Scientist: The surface this binder covers is a mostly helical patch on Regulator of nucleoside diphosphate kinase, where aromatic rings lie among charged side chains. The binder is a 78-residue minibinder that meets it with two helices.

The target sequence is: MKKSIYITDFDMRRFKWLANNAAKFDELYKKNIYRLEKELEKALIVEPKEIPPSVITMYTTYKIKDLATDKENTYTLVFPFDADTGQNKISILTQIGVSSIGLSSGDVIEFEDASGKRKIEIVEIIYQPEREGLFYS

The starting binder is: NELADTPAERALVASTRKYARLTRPAFDRYMELGDGGISPERKALDDRIVARFAYLLGAYRPYRIRKAARERRARARQ

A model of the two together, with the target as the first chain:
Amino acid sequence: MKKSIYITDFDMRRFKWLANNAAKFDELYKKNIYRLEKELEKALIVEPKEIPPSVITMYTTYKIKDLATDKENTYTLVFPFDADTGQNKISILTQIGVSSIGLSSGDVIEFEDASGKRKIEIVEIIYQPEREGLFYS
Amino acid sequence: NELADTPAERALVASTRKYARLTRPAFDRYMELGDGGISPERKALDDRIVARFAYLLGAYRPYRIRKAARERRARARQ
Repeated sequence: MKKSIYITDFDMRRFKWLANNAAKFDELYKKNIYRLEKELEKALIVEPKEIPPSVITMYTTYKIKDLATDKENTYTLVFPFDADTGQNKISILTQIGVSSIGLSSGDVIEFEDASGKRKIEIVEIIYQPEREGLFYS
Repeated sequence: NELADTPAERALVASTRKYARLTRPAFDRYMELGDGGISPERKALDDRIVARFAYLLGAYRPYRIRKAARERRARARQ
């Protein structure tokens, strides 16, 4: 049986708003919102104080590795109003962002882009707001 | 410097960041109001926030495409 992901109830409220408004977005973002909605159906909802420190929540900074190239990147997962690719702040509505939420160190994302299938490993959680006592980022 | 943002690109990024700073408080305040059911006022707030997110998501796409093209051309000249 596939392991459930953990999502804080604070993040879940904002994700439900996105899902409830998905039809109003452009096709690319709508597709990613529906993908997010499917992941949320499998989630265990916890209070921010109860989230394991190894889990990617909103505003978590984490390192990934592309398993085909061994290239590493560090991202902070954010909502659209905080996105900034120059500072490696990626929106939850990007393909990598949607695929990252709720995962932990050691987990692998698989997805397909224009270049073919990609496998991305979550290498390390650098900063999780909830681990530092910041529960409403 | 071909890899540096142009003045127009810097202005777009700055304007988009300013718009984003205005959008965050509206979204946070909306979330604090909780579930009020369906009403014309809530629908109007939903539509405004959706429009702001759509703008923010789209504002960086042309910039990213142009910057990636510049980077590819710079590498090809090595």

Colleague: Binder helix 1 lies against the target's Arg13, Arg14, Trp17 and Phe81. Helix 2 shares those two rings and also reaches the target's Lys24, Phe25 and Tyr29. All structures and binding effects here are computed predictions, not measurements.

Scientist: Each candidate is built on the working design, the best so far. Does D28L help or hurt? Binder Asp28, in helix 1, has no lasting contact with the target.

Colleague: It is predicted to hurt. With leucine, the binder cannot be placed reliably on the target. The contacts do not explain why, though trading a charge for a hydrophobic group may be unfavorable for the binder itself.

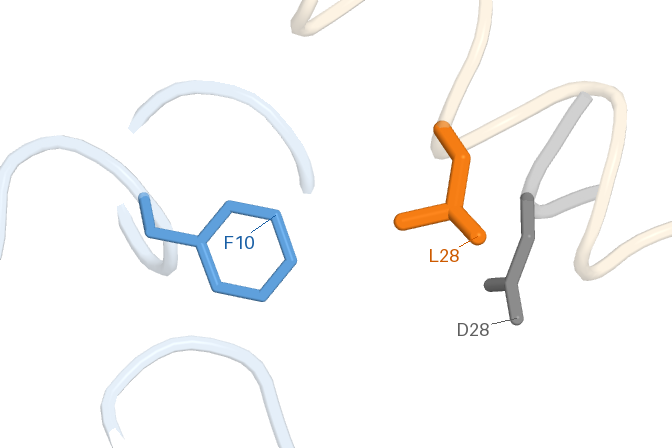
D28L near target Phe10, with the old side chain in gray, the new one in orange and target residues in blue. These views use one predicted model apiece and draw its polar contacts as dashes; only those that persist from model to model count as bonds in the text.

Scientist: Binder Phe27, in helix 1, rests against the target's Arg14, Trp17 and Phe81. Would F27A hurt the binder's grip?

Colleague: Yes, it is expected to weaken binding, and no convincing arrangement emerges. Alanine's lone methyl group probably leaves a gap where the ring bridges those side chains.

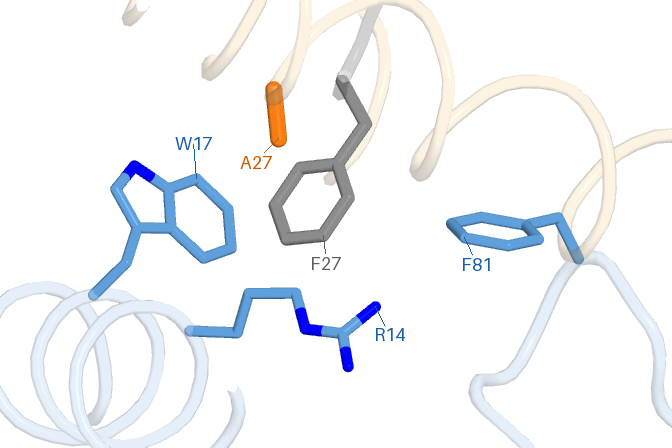
F27A, overlaid on the earlier pose, with target Arg14, Trp17 and Phe81.

Scientist: Binder Arg64, in helix 2, touches target Thr85. Rank R64P against the working design: which binds more strongly?

Colleague: Neither; they look equivalent in the predictions, so Arg64 stays. The proline makes no steady contact, while binder Tyr60 gains one with target Ala83. That may offset the loss, or this edge of the interface may contribute little.

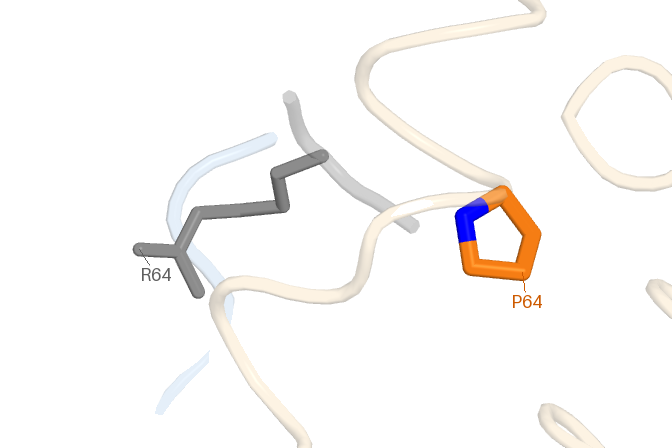
R64P, with no target residue close enough to draw.

Scientist: Binder Arg24, in helix 1, lies against target Phe81 and forms a salt bridge with target Asp82. Does R24F help or hurt?

Colleague: It hurts predicted binding and leaves the binder's position uncertain. Phenylalanine could pack against a ring, but it cannot pair with a carboxylate, so losing the salt bridge is a likely cause.

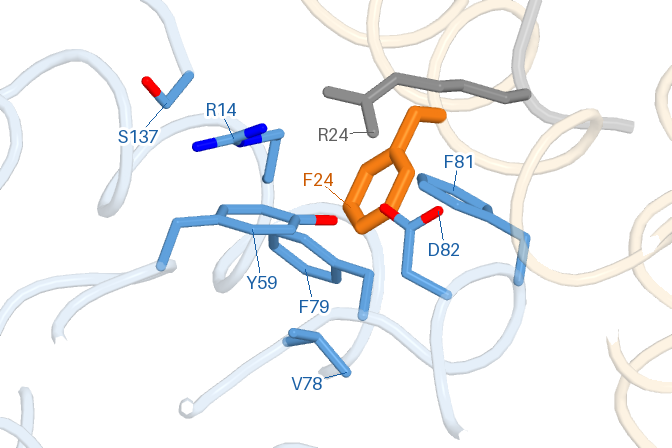
R24F, overlaid on the earlier pose, with target residues including Phe79, Phe81 and Asp82.

Scientist: Binder Asp35 sits in the loop between the helices, without a stable target contact. Would D35E loosen the grip?

Colleague: No, it is predicted to improve it, and D35E enters the working design. Glu35 has no steady partner either. Binder Asp46 loses its packing against target Asn21, binder Asp47 its salt bridge to target Lys24, and binder Val50 its contact with target Phe25. These changes do not account for the gain.

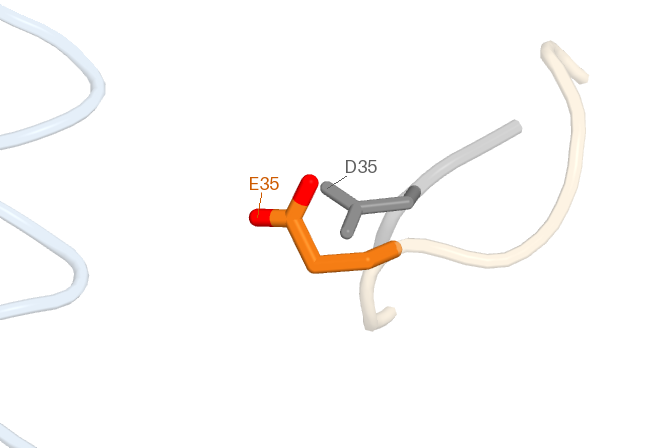
D35E, with no target residue near enough to show.

Scientist: Binder Ala20, in helix 1, sits against target Phe81. Which binds more strongly, A20L or the working design?

Colleague: The working design, by prediction. The leucine candidate has no dependable placement. A methyl group already reaches the ring, so a larger, branched side chain probably crowds it.

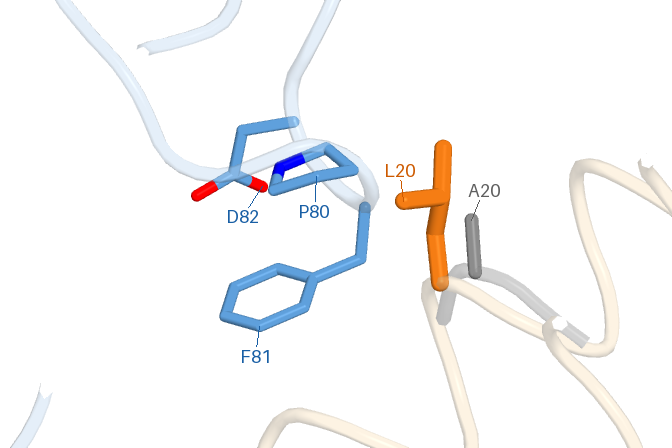
A20L, overlaid on the earlier pose, with target Pro80, Phe81 and Asp82.

Scientist: Binder Met31, in helix 1, touches target Arg13, Arg14 and Trp17, with a backbone hydrogen bond to Arg13. Binder Ala54, in helix 2, grazes target Lys24 and Phe25. Does M31E+A54V help or hurt?

Colleague: It hurts badly in the predictions, with no clear binding mode. Glutamate might seem suited to the nearby arginines, but it may replace methionine's nonpolar packing poorly. Valine also adds bulk and favors helices less than alanine does. Either mutation could be responsible.

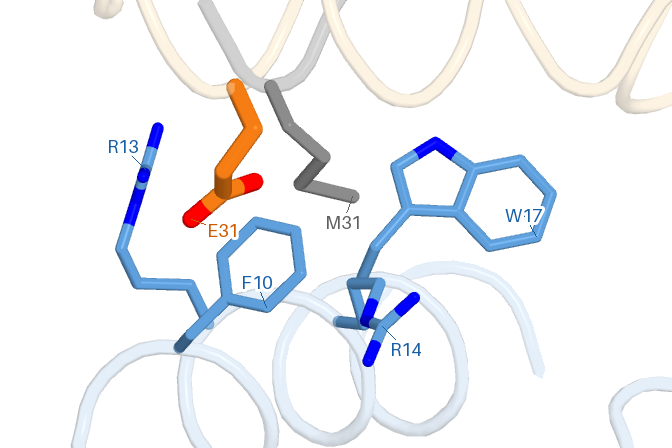
M31E, overlaid on the earlier pose, with target Phe10, Arg13, Arg14 and Trp17.

Scientist: Would R24S+A54F hurt the grip? It replaces binder Arg24, the partner of target Phe81 and Asp82, and binder Ala54, which brushes target Lys24 and Phe25.

Colleague: Yes, predicted binding is far weaker, and the complex is poorly defined. Serine gives up the salt bridge, while phenylalanine may be too large for its space. Their effects cannot be separated here.

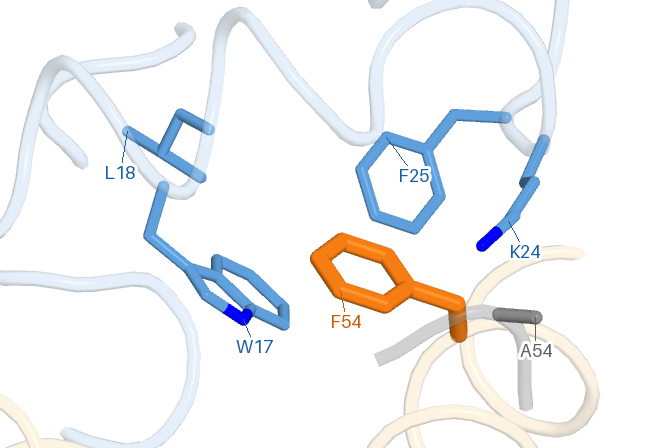
A54F, overlaid on the earlier pose, with target Trp17, Leu18, Lys24 and Phe25.

Scientist: Rank M31Y against the working design, where the binder's methionine nestles among target Arg13, Arg14 and Trp17.

Colleague: The working design is expected to bind more strongly. The tyrosine candidate finds no reliable fit, perhaps because a rigid ring cannot follow this surface as a slender, flexible chain can.

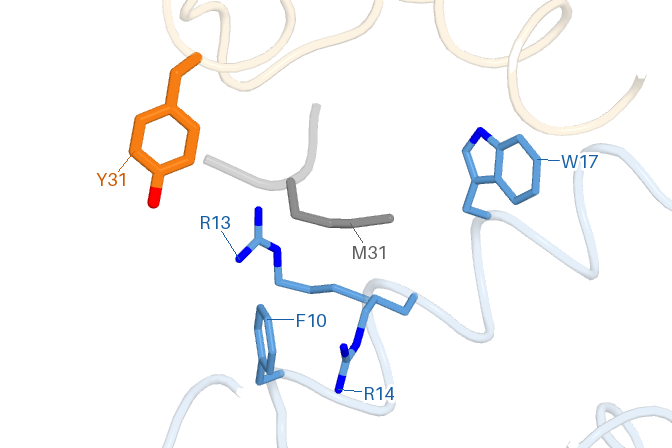
M31Y, overlaid on the earlier pose, with target Phe10, Arg13, Arg14 and Trp17.

Scientist: In helix 1, binder Thr23 touches target Phe81, and binder Phe27 now meets target Arg14, Trp17, Phe79 and Phe81. Does T23I+F27K help or hurt?

Colleague: It is predicted to hurt greatly, and no trustworthy placement remains. Burying a lysine's charge among rings and beside an arginine is a plausible cost, although the isoleucine may contribute too.

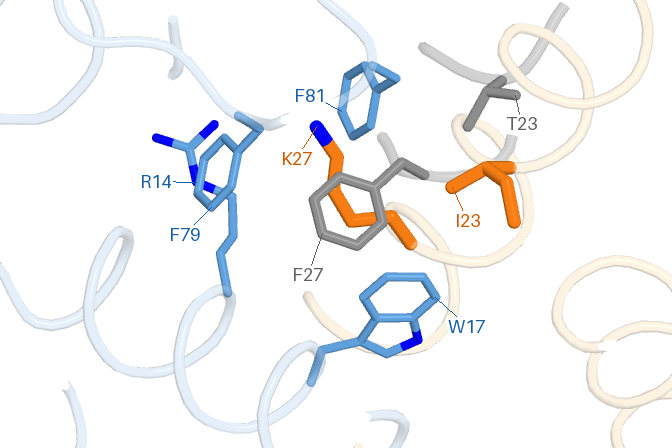
T23I+F27K with target Arg14, Trp17, Phe79 and Phe81.

Scientist: Binder Ser39, in the loop, makes no persistent target contact. Would S39P weaken the binder's hold?

Colleague: No, the modelled hold improves greatly, so S39P joins D35E in the working design. Pro39 has no steady contact itself, but the interface adjusts. Binder Thr23 now meets target Trp17, binder Ala51 meets target Lys24, and binder Glu35 hydrogen-bonds to target Asn20. Meanwhile, binder Phe27 leaves target Phe79, and target Trp17 loses its packing with binder Met31 and its hydrogen bond with binder Asp46. Proline restricts the backbone, so it may stiffen the loop and seat the helices more favorably.

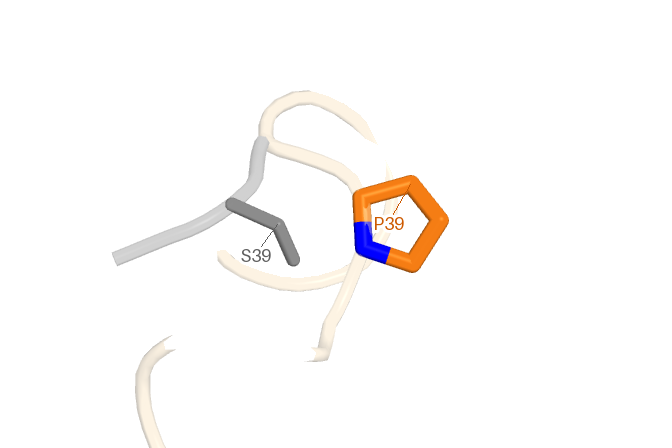
S39P, with no target residue close enough to draw.

Scientist: Binder Phe27 still contacts target Arg14, Trp17 and Phe81, while binder Pro62, in helix 2, has no regular target partner. Which binds more strongly, F27M+P62D or the working design?

Colleague: The candidate appears stronger in the predictions, and both mutations carry forward. Met27 keeps the same partners, though binder Leu57 loses its packing against target Tyr29. Methionine may mold itself to the site, or removing a proline may steady helix 2. Neither can take the credit alone.

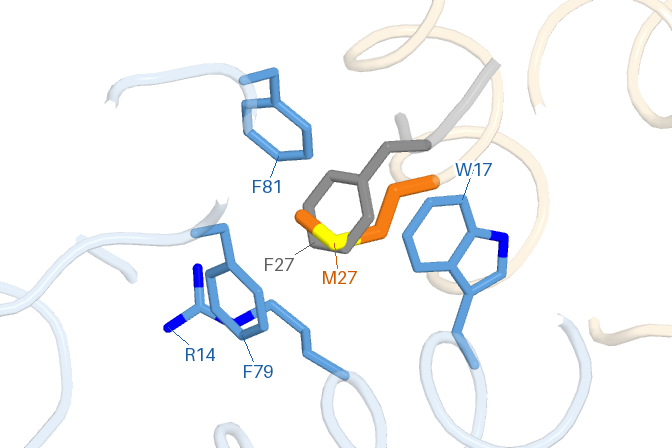
F27M with target Arg14, Trp17, Phe79 and Phe81.

Scientist: Binder Arg61, in helix 2, now forms a salt bridge with target Asp26 and lies along target Leu28 and Tyr29. Does R61I help or hurt?

Colleague: It hurts predicted binding severely. The binder adopts a different pose, with Ile61 against target Met12, Phe15, Lys16 and Leu40. Arginine's reach and charge probably help anchor the original arrangement, and new hydrophobic contacts need not mean a better interface.

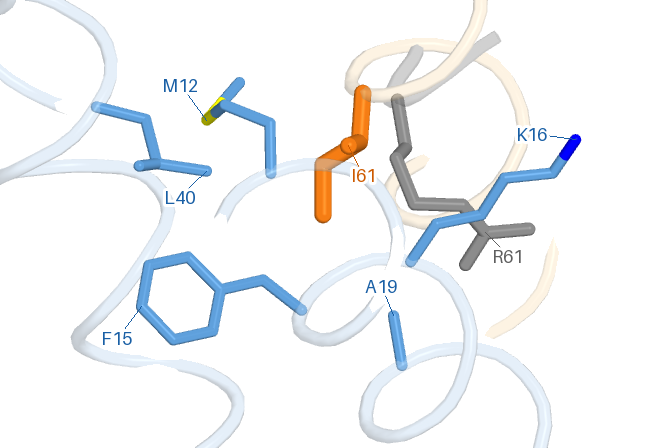
R61I, with the old binder overlaid on the new pose, near target Met12, Phe15, Lys16 and Leu40.

Scientist: Binder Met27 touches target Arg14, Trp17 and Phe81, and binder Tyr30, a turn further along helix 1, leans on the same tryptophan. Would M27F+Y30R hurt the grip?

Colleague: Yes, it is expected to weaken binding sharply. The pose shifts: binder Phe27 reaches only target Phe81, binder Arg30 still touches target Trp17, and binder Met31 loses target Phe10. Since earlier working designs accommodate Phe27, suspicion falls on the arginine, which brings positive charge near target Arg13 and Lys16. This pair does not isolate it, though.

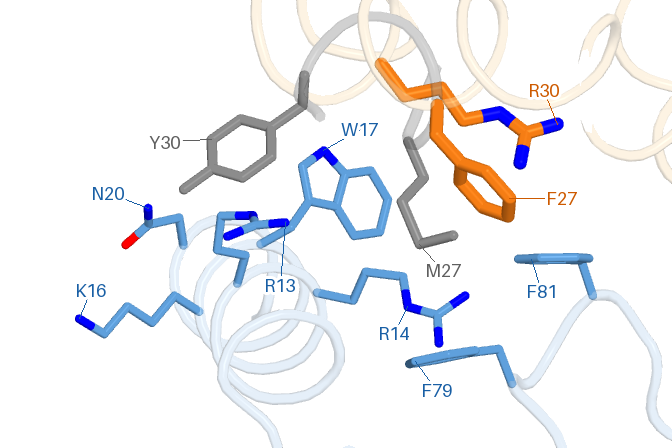
M27F+Y30R with target residues including Arg13, Lys16, Trp17 and Phe81.

Scientist: Rank L57A+R61N against the working design. In helix 2, binder Leu57 only skims target Phe25, Tyr29 and Pro80, while binder Arg61 engages target Asp26, Leu28 and Tyr29.

Colleague: The working design is predicted to bind far more strongly, and the candidate has no settled position. Asparagine is short and neutral, so, as with isoleucine, the missing salt bridge may matter. Trimming the leucine could add to the loss.

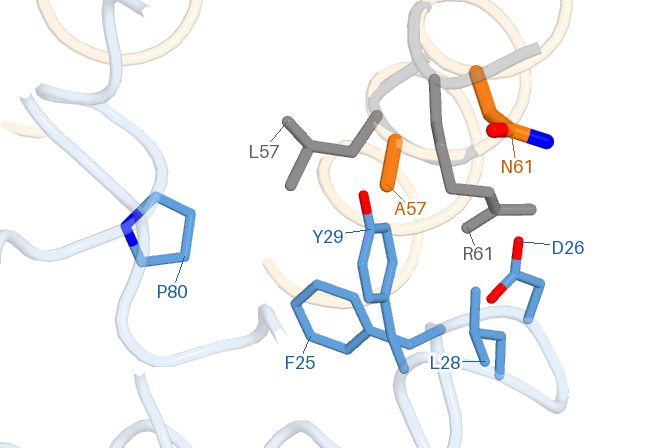
L57A+R61N, overlaid on the earlier pose, with target Phe25, Asp26, Leu28, Tyr29 and Pro80.

Scientist: Does Y30Q help or hurt? It changes only the binder tyrosine that rests on target Trp17.

Colleague: It hurts a great deal in the modelling, leaving no credible pose. Glutamine can form hydrogen bonds, but it probably lacks the broad, flat surface needed to cover the tryptophan.

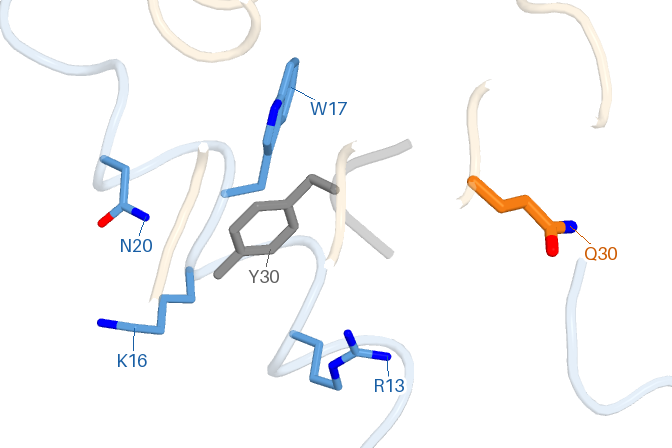
Y30Q, overlaid on the earlier pose, with target Arg13, Lys16, Trp17 and Asn20.

Scientist: Binder Arg24 still engages target Phe81 and Asp82, whereas binder Tyr55, in helix 2, has no consistent target contact. Would R24Y+Y55N weaken the hold?

Colleague: Yes, predicted binding falls steeply. The binder sits differently, with Tyr24 against target Arg14 and its own Asn55 still without a partner. Losing the salt bridge is again a plausible cause, though replacing Tyr55 could also disturb the binder's fold.

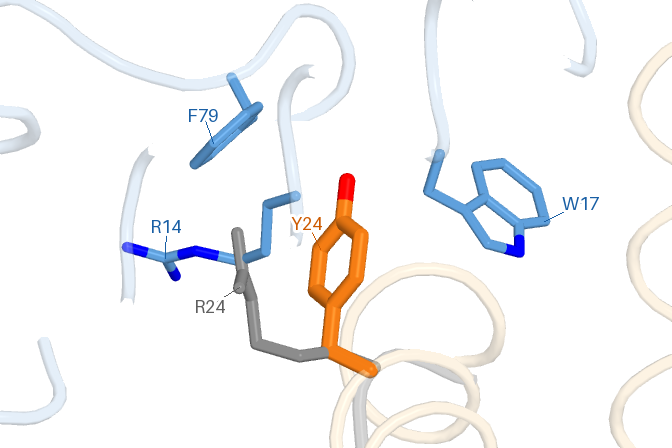
R24Y, with the old binder overlaid on the new pose, near target Arg14, Trp17 and Phe79.

Scientist: Which binds more strongly, Y30F or the working design, with its Tyr30 against target Trp17?

Colleague: Neither; the predictions are about level, and tyrosine stays. Binder Phe30 keeps the contact with target Trp17. Set beside the glutamine candidate, this suggests that the ring does the work and the hydroxyl adds little.

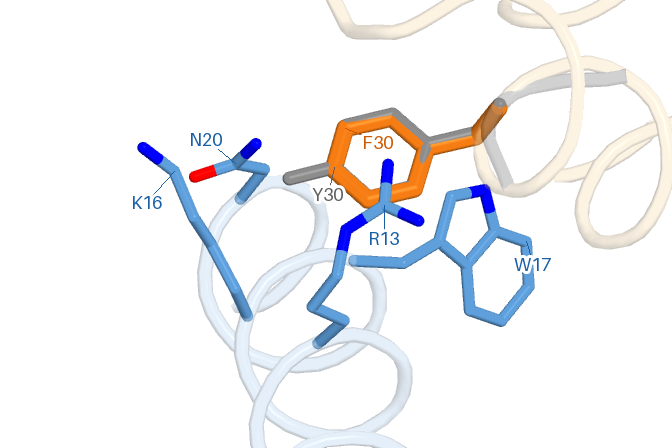
Y30F with target Arg13, Lys16, Trp17 and Asn20.

Scientist: Does R24H+M27L help or hurt? Both binder residues touch target Phe81, with Arg24 also paired to target Asp82 and Met27 also against target Arg14 and Trp17.

Colleague: It is computed to hurt heavily, and the binder's placement becomes unreliable. Histidine is shorter than arginine and mostly neutral, while branched leucine may fit less well than methionine. The loss could come from either or both.

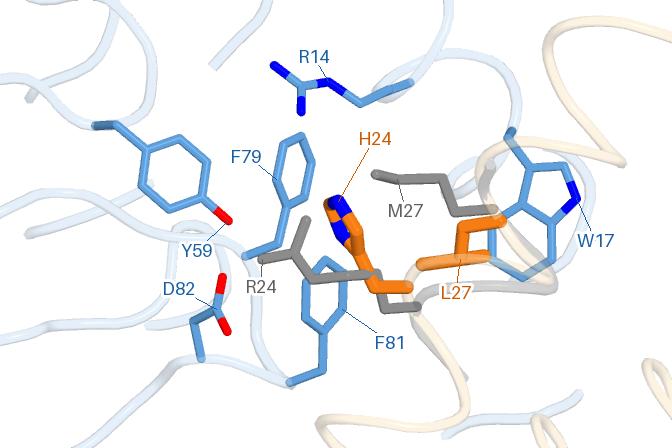
R24H+M27L with target residues including Arg14, Trp17, Phe81 and Asp82.

Scientist: Which design comes out best overall?

Colleague: The one carrying F27M+D35E+S39P+P62D, which is predicted to bind far better than the starting design and has a confidently modelled interface.

Its sequence is: NELADTPAERALVASTRKYARLTRPAMDRYMELGEGGIPPERKALDDRIVARFAYLLGAYRDYRIRKAARERRARARQ

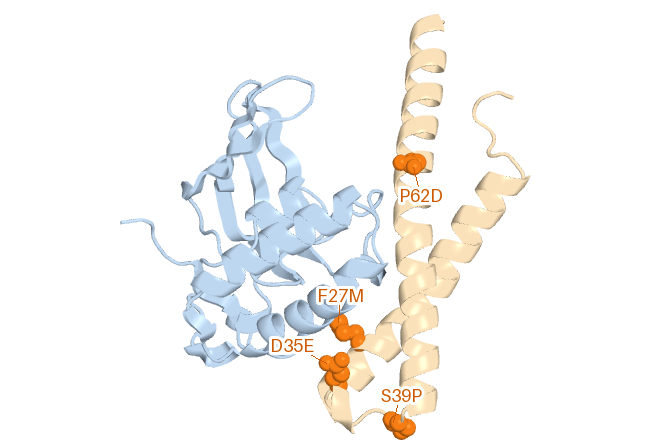
The whole final complex, with the target in pale blue, the binder in pale orange and side chains that differ from the start as orange spheres.

Scientist: So what does this target want from a binder?

Colleague: The predictions favor nonpolar cover for target Trp17 and Phe81, flanked by salt bridges. On binder helix 1, that means an aromatic ring at 30, methionine or phenylalanine at 27, and flexible methionine at 31 against target Phe10, Arg13 and Arg14. Binder position 20 does better small, and Thr23 adds packing. On binder helix 2, Val50, Ala51, Phe53 and Ala54 complete the covering surface, though none is varied alone.

The favored charges are binder Arg24 facing target Asp82 and binder Arg61 facing target Asp26. Every candidate that replaces either is predicted to bind worse. The predictions also argue against bulk at binder position 20, alanine at 27, leucine at 28, glutamine at 30 and tyrosine at 31. Beyond the main contacts, they favor Glu35 and especially Pro39 in the binder's loop, perhaps because the loop sets how the two helices meet the target.